Client: Which surface of my target, a gene transfer agent family protein, does the nanobody cover?

The target sequence is: MDFDDQLRRYFATDDLMSVTPDVLASGIEHMRVDFGLAQDGERRFALWAMLHMFGAAPDLDVAFDNEEDRNSARNLMELLERAAPE

The starting nanobody is: QVQLVESGGGLVQAGGSLRLSCAASGSTFSFFSMGWYRQAPGKQREVVATSNLIGIPDYADSVKGRFTISRDNDKNTVDLQMNNLKPEDTADYYCRAITLSSGSGVGDYWGQGTQVTVSS

Predicted complex (target, then binder):
Amino acid sequence: MDFDDQLRRYFATDDLMSVTPDVLASGIEHMRVDFGLAQDGERRFALWAMLHMFGAAPDLDVAFDNEEDRNSARNLMELLERAAPE
Amino acid sequence: QVQLVESGGGLVQAGGSLRLSCAASGSTFSFFSMGWYRQAPGKQREVVATSNLIGIPDYADSVKGRFTISRDNDKNTVDLQMNNLKPEDTADYYCRAITLSSGSGVGDYWGQGTQVTVSS
């Protein structure tokens, strides 16, 4: 999975600082739709992670059917939180 | 696999500036977070600045207003511009990348480090 390719797919640019608010909102909504339709677990997880960056990810109970996937998402969030400045 | 190569460290006088660069290479990769960490002698490694996939930066309080992290998608680099350097900024500086890939899942990679020495 390549997030740079996904950014180009949803926002037509590698530089999100340059997009208008309307393009940003449209791209986020497109990601929500694709997340709802995706059946591949890796793609679903990648889309969820991108939505999480925008503060637009569904709750883990809504996003994932089983506890294993929810735990994997929690582990990623903990890793990212520990990597960030306090 | 991802390889991270830092450059730009050196000796600088207090009040001076340096620019660190970290180049990422390897197969297909997605960088959820890239950042700079530092470790002074006898101290624990600490986060300096991070940039997420969409370029939103986050900074340690000690460097806010003096350091700027930036990403260059064309060069696959993350840079740290360090201005108004102080002796307490003396440390080994490390690049870190947190990745997602189809084959490897979540990856956590570190560079070899580059030394910054700020003399008074």

Consultant: The site in question is mostly helical, with a few loop residues near either end of the target chain, though the starting nanobody has no reliable placement on it. All the structures and effects here are computed, from predicted complexes assessed at their interface, and none is measured.

Client: The first trial is L100→N, in the binder's CDR3. What happens?

Consultant: Predicted affinity falls, and the starting design remains the incumbent, meaning the best so far. The replacement trades a hydrophobic side chain for a polar amide, but neither version settles convincingly on the target, so contacts cannot explain the loss.

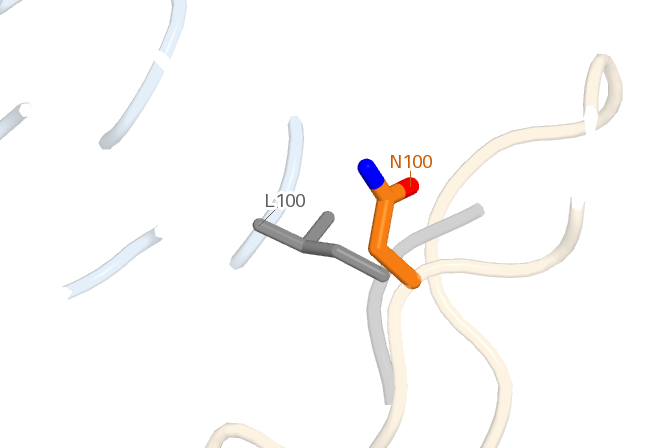
L100→N is overlaid with no target residue near enough to draw; close-ups show the old side chain in gray, the new in orange and target residues in blue. Each close-up shows one of several predicted models, with close polar atoms joined by dashes; the description keeps to bonds found in a majority of the models.

Client: What about L53→F, in CDR2?

Consultant: This is expected to be a stronger binder, and it becomes the incumbent. A credible complex now emerges, with binder F53 against target F3, M50 and M53. The broad aromatic ring probably fills this greasy patch better than leucine does.

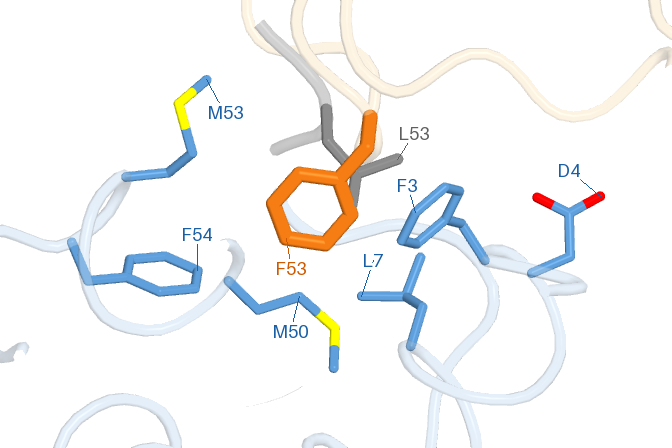
L53→F is shown with target F3, D4, L7, M50, M53 and F54.

Client: And L100→I, back in CDR3?

Consultant: Predicted affinity is about level, so leucine stays. Binder L100 rests on target L76, whereas isoleucine meets target F3 and F45. The differently branched isomer seems to exchange one hydrophobic fit for a comparable one.

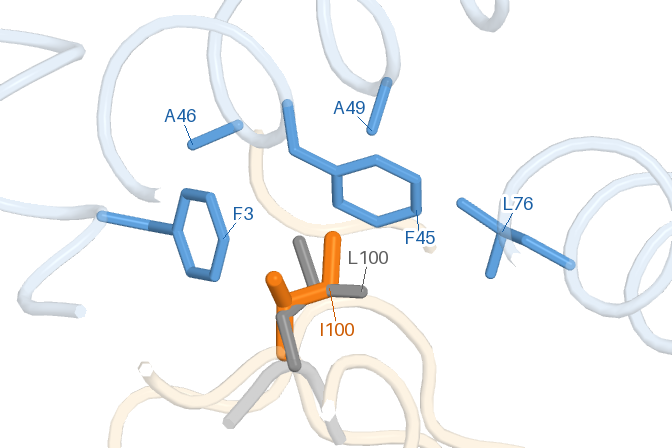
L100→I appears among target F3, F45, A46, A49 and L76.

Client: What does G105→K do in the same loop?

Consultant: It leaves predicted affinity much the same and is not kept. Neither residue holds a lasting contact with the target, which may be why a long, charged side chain is tolerated. Elsewhere, binder D58 gains a salt bridge to target R82, while binder Y37 and V47 lose contact with target A83 and P85, respectively.

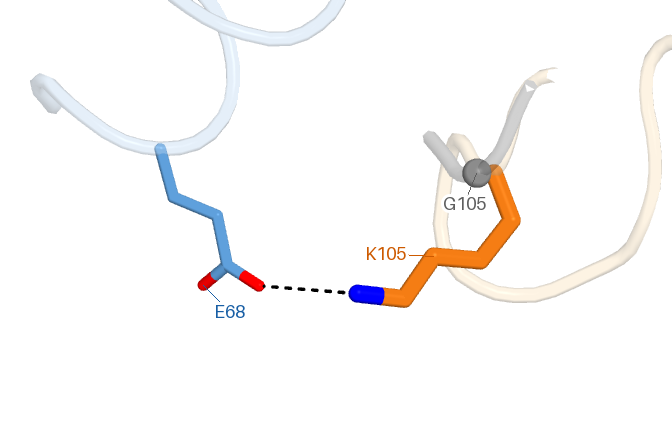
G105→K is drawn with target E68.

Client: How does D108→F, also in CDR3, fare?

Consultant: It is predicted to destabilize the complex severely. The incumbent's D108 lies against target L79, but with phenylalanine the nanobody has no dependable placement. A ring might seem a natural partner for leucine, yet the aspartate's small size or charge may matter more.

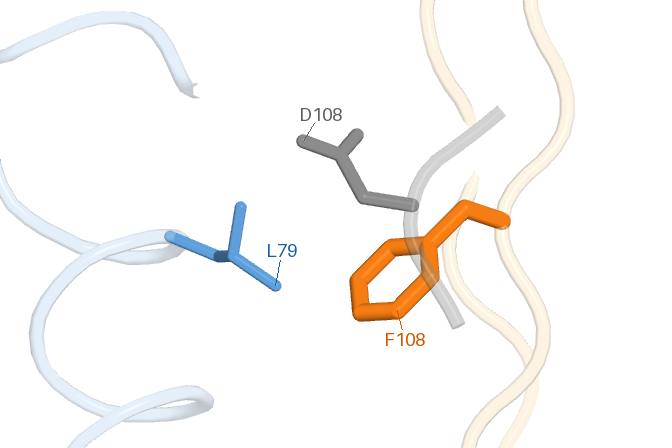
D108→F is shown beside target L79.

Client: What follows from S101→D in CDR3?

Consultant: Predicted affinity hardly moves, and the incumbent stands. Serine and aspartate both only graze target E42, perhaps too lightly for the like charges to cost much. Binder L100 gains packing with target A46, while binder S30 loses a hydrogen bond to the backbone of target M1.

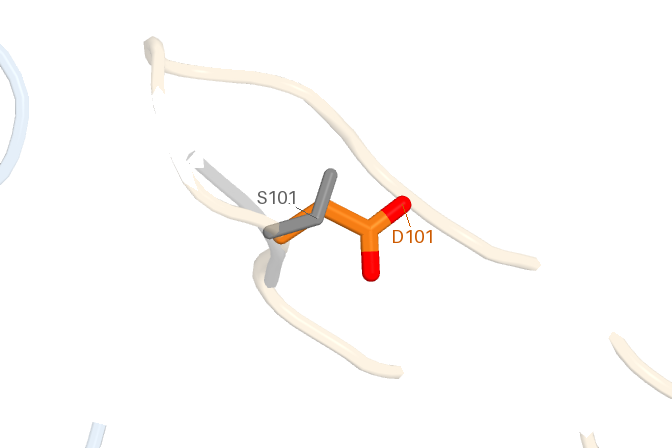
S101→D appears with no target residue close enough to draw.

Client: And V106→R, further along that loop?

Consultant: This is expected to be a far weaker binder. The incumbent's V106 nestles against target F45 and L76, whereas the variant finds no convincing position. Forcing a long, charged arginine onto that hydrophobic surface is the likely problem.

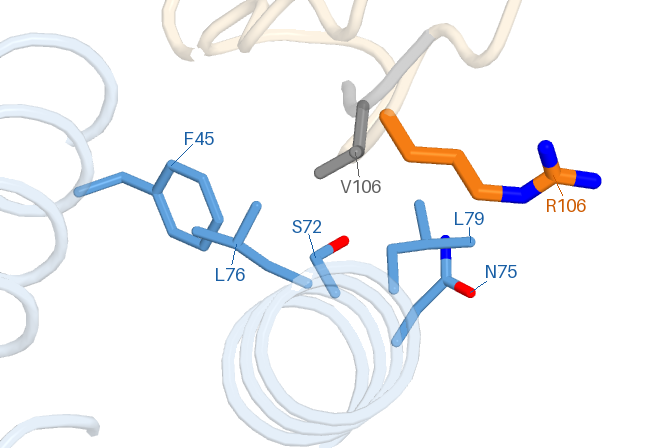
V106→R is laid onto the earlier pose, with target F45, S72, N75, L76 and L79.

Client: What is the effect of D58→H in CDR2?

Consultant: Predicted affinity drops sharply. Binder D58 merely brushes target P85, yet with histidine the arrangement of the complex becomes uncertain. The replacement removes a negative charge and adds a ring, but so faint a contact does not explain the result.

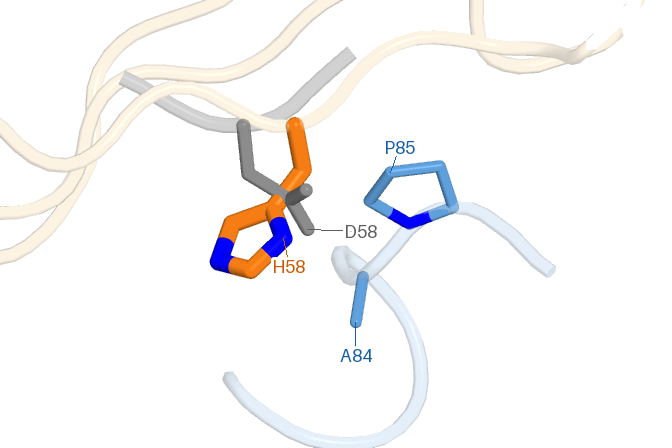
D58→H is shown with target A84 and P85.

Client: How about I54→F, also in CDR2?

Consultant: It is predicted to destabilize the complex greatly. Binder I54 fits against target L7, L16 and F54, and phenylalanine leaves no trustworthy binding mode. Both side chains are hydrophobic, so shape is the likelier issue: the rigid ring may not fit where isoleucine does.

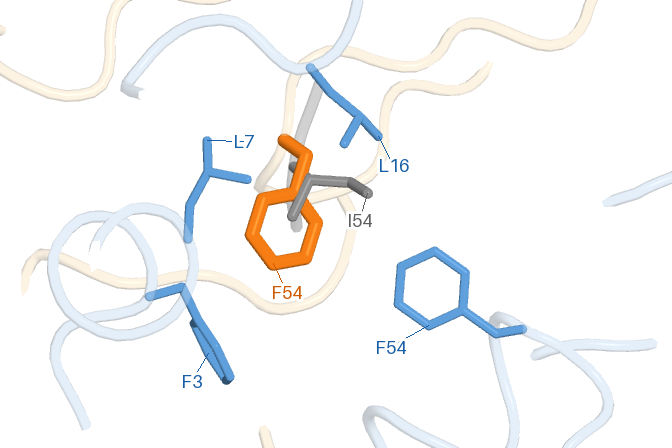
I54→F is laid onto the earlier pose, with target F3, L7, L16 and F54.

Client: What does L100→E give in CDR3?

Consultant: A much weaker binder is expected. Leucine's contact with target L76 gives way to a complex with no settled geometry. Since isoleucine is tolerated here while asparagine and glutamate both lose ground, this position appears to need a nonpolar side chain.

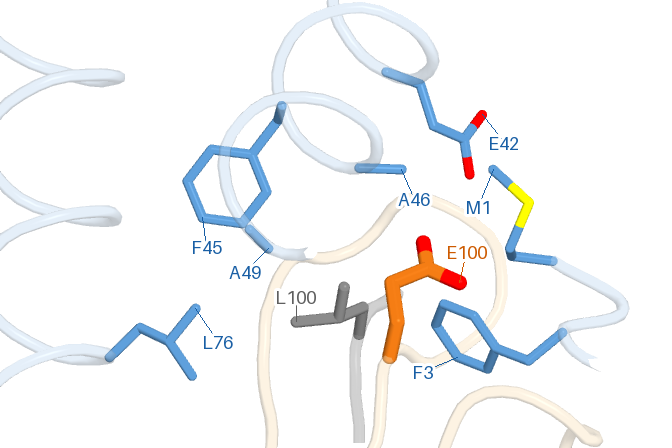
L100→E is laid onto the earlier pose, with target residues including F3, E42, F45 and L76.

Client: And D108→M, in the same loop?

Consultant: Predicted affinity falls steeply. The aspartate touches target L79, while the methionine variant cannot be placed with confidence. A flexible hydrophobic residue thus fares like the aromatic one, suggesting a need for a short or acidic side chain, though the contact alone does not show why.

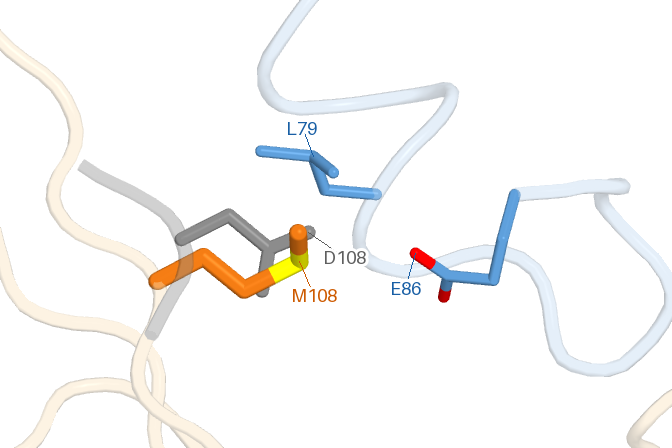
D108→M is drawn with target L79 and E86.

Client: What comes of N52→V in CDR2?

Consultant: The predicted stability of the complex is essentially unchanged, so asparagine stays. Either residue leans on target M53, which suggests the amide is dispensable. Target L7 passes from binder I54 to binder F53, and binder N73 gains contact with target D4.

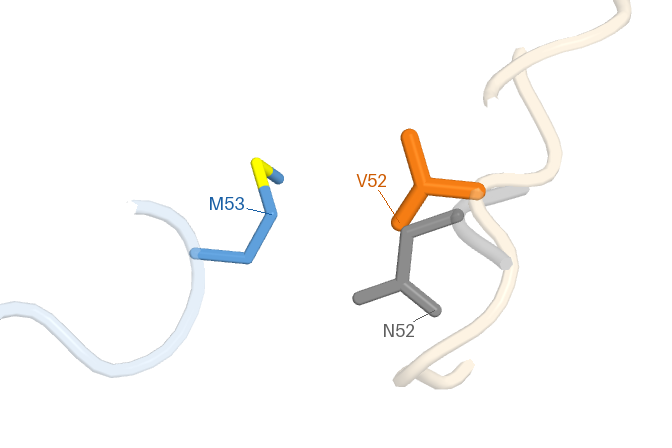
N52→V appears next to target M53.

Client: What about R96→L, at the base of CDR3?

Consultant: Predicted affinity rises, and this becomes the incumbent, with binder F53 retained. Arginine only skims target L79, R82 and A83, whereas leucine packs against L79. A better hydrophobic match may help, as may removing a positive charge near target R82.

The nanobody also shifts. Its S30 trades a hydrogen bond to the backbone of target M1 for hydrogen bonding to target D4, its Y37 bonds to the backbone of target L79, and its V47 leaves target A83 and P85. The gain may therefore not be purely local.

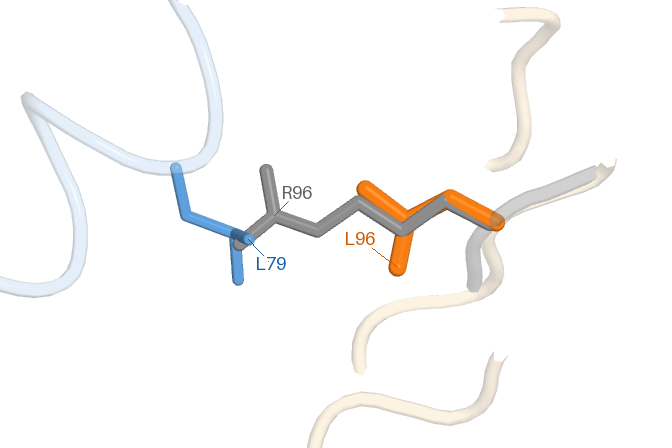
R96→L is shown with target L79, the old binder laid onto the new pose.

Client: How does F29→H, in CDR1, compare?

Consultant: It is expected to be a weaker binder and is dropped. Phenylalanine lightly touches target D4, and histidine, in a shifted complex, lightly touches target D2. Binder S30 loses its packing with target F3 and its hydrogen bonds to target D4. New contacts, including hydrogen bonds from binder S30 to the target F3 backbone and from binder N73 to target D4, apparently do not compensate.

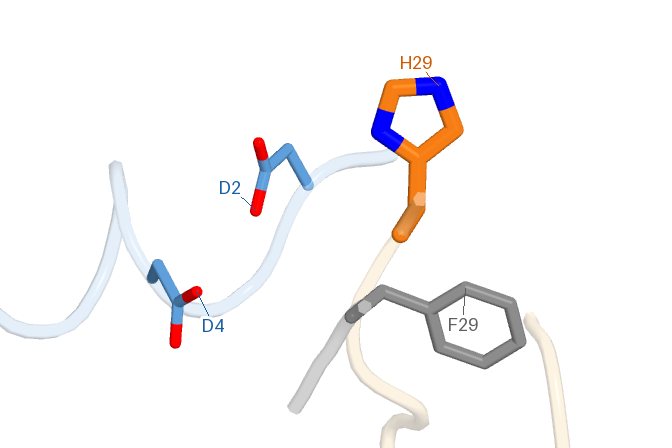
F29→H is drawn with target D2 and D4.

Client: And S104→N in CDR3?

Consultant: Predicted affinity holds steady, and serine remains. Both small polar residues sit against target F45 and hydrogen-bond to target D69, so they seem to do the same job. An added hydrogen bond from the backbone of binder G103 to target E42 brings no clear benefit.

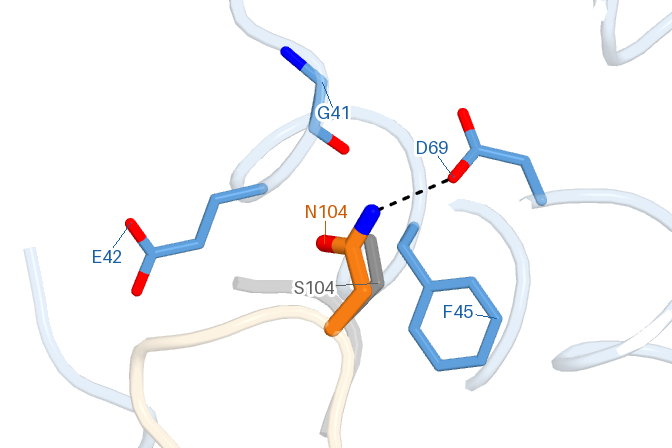
S104→N is shown with target G41, E42, F45 and D69.

Client: What does F29→Y do in CDR1?

Consultant: It is expected to bind about as well as the incumbent, which stays. Tyrosine grazes target D4 just as phenylalanine does, although binder F32 and I54 lose contact with target L80 and L24, respectively. Given the histidine result, a six-membered aromatic ring may help support this loop.

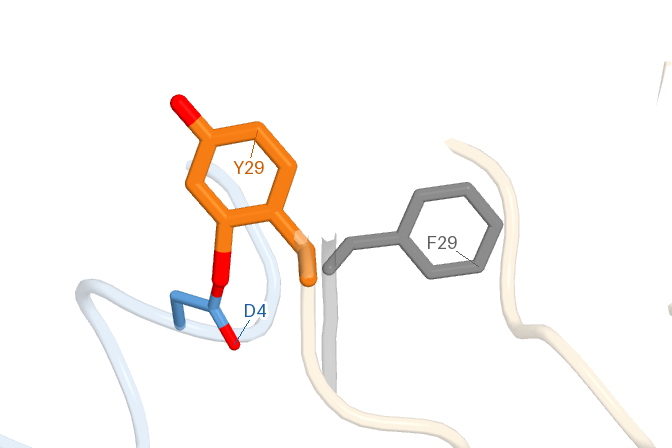
F29→Y appears beside target D4.

Client: What about S33→L, also in CDR1?

Consultant: It is predicted to stabilize the complex and is carried forward. Serine has only a glancing contact with target L80, while leucine reaches target M53, L80 and A83, all still lightly. The nanobody shifts, bringing its framework V47 onto target A83, A84 and P85. In exchange, binder S30 loses its backbone hydrogen bond to target D4, binder Y37 its bond to target L79, and binder F53 its contact with target F11. The benefit may owe as much to this repositioning as to leucine's nonpolar reach.

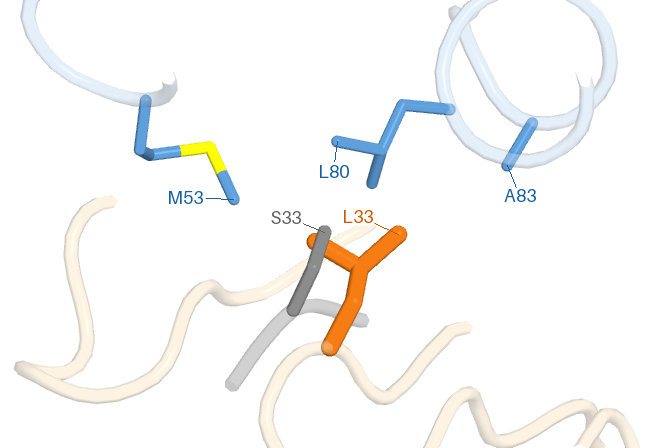
S33→L is shown with target M53, L80 and A83.

Client: Which design is best overall?

Consultant: The one combining S33→L, L53→F and R96→L. It is expected to be a far stronger binder than the start, though confidence in its modelled interface is only moderate.

Its sequence is: QVQLVESGGGLVQAGGSLRLSCAASGSTFSFFLMGWYRQAPGKQREVVATSNFIGIPDYADSVKGRFTISRDNDKNTVDLQMNNLKPEDTADYYCLAITLSSGSGVGDYWGQGTQVTVSS

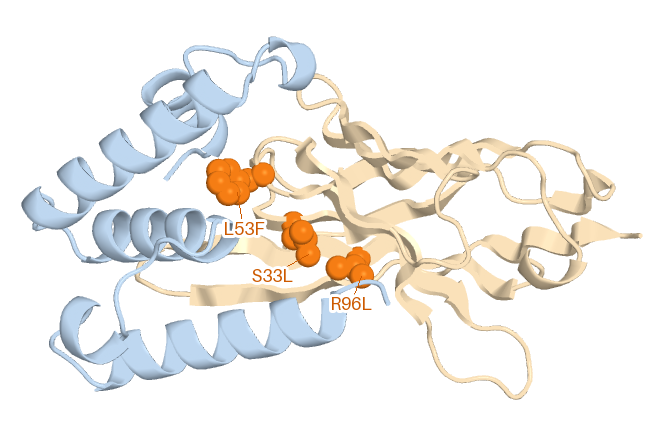
The whole final complex shows the target in pale blue and the binder in pale orange, with side chains that differ from the start as orange spheres.

Client: So what does this target want from a binder?

Consultant: The predictions favor well-fitted hydrophobic side chains across its helices. Binder F53 supplies an aromatic ring for target M50, M53 and F54, beside a branched I54 on target L7, F11 and F54. Binder F32, never varied, spans target F3, A49, M50, M53, L76 and L80. In CDR3, aliphatic residues at 100 and 106 cover target F3, F45, A46 and L76, and binder I98 meets target L79. Leucine is favored at binder positions 33 and 96.

Polar contacts complete the modelled interface. Binder position 104 suits serine or asparagine for bonding to target D69, the backbones of binder S102 and G103 bond to target E42, and binder D61 pairs backbone to backbone with target E86.

The predictions disfavor polar or charged residues at binder position 100, arginine at 106, phenylalanine at 54 and histidine at 29. They also favor keeping binder D58 and D108 despite their modest contacts, so a hydrophobic neighbor on the target is not reason enough to make a binder residue greasier.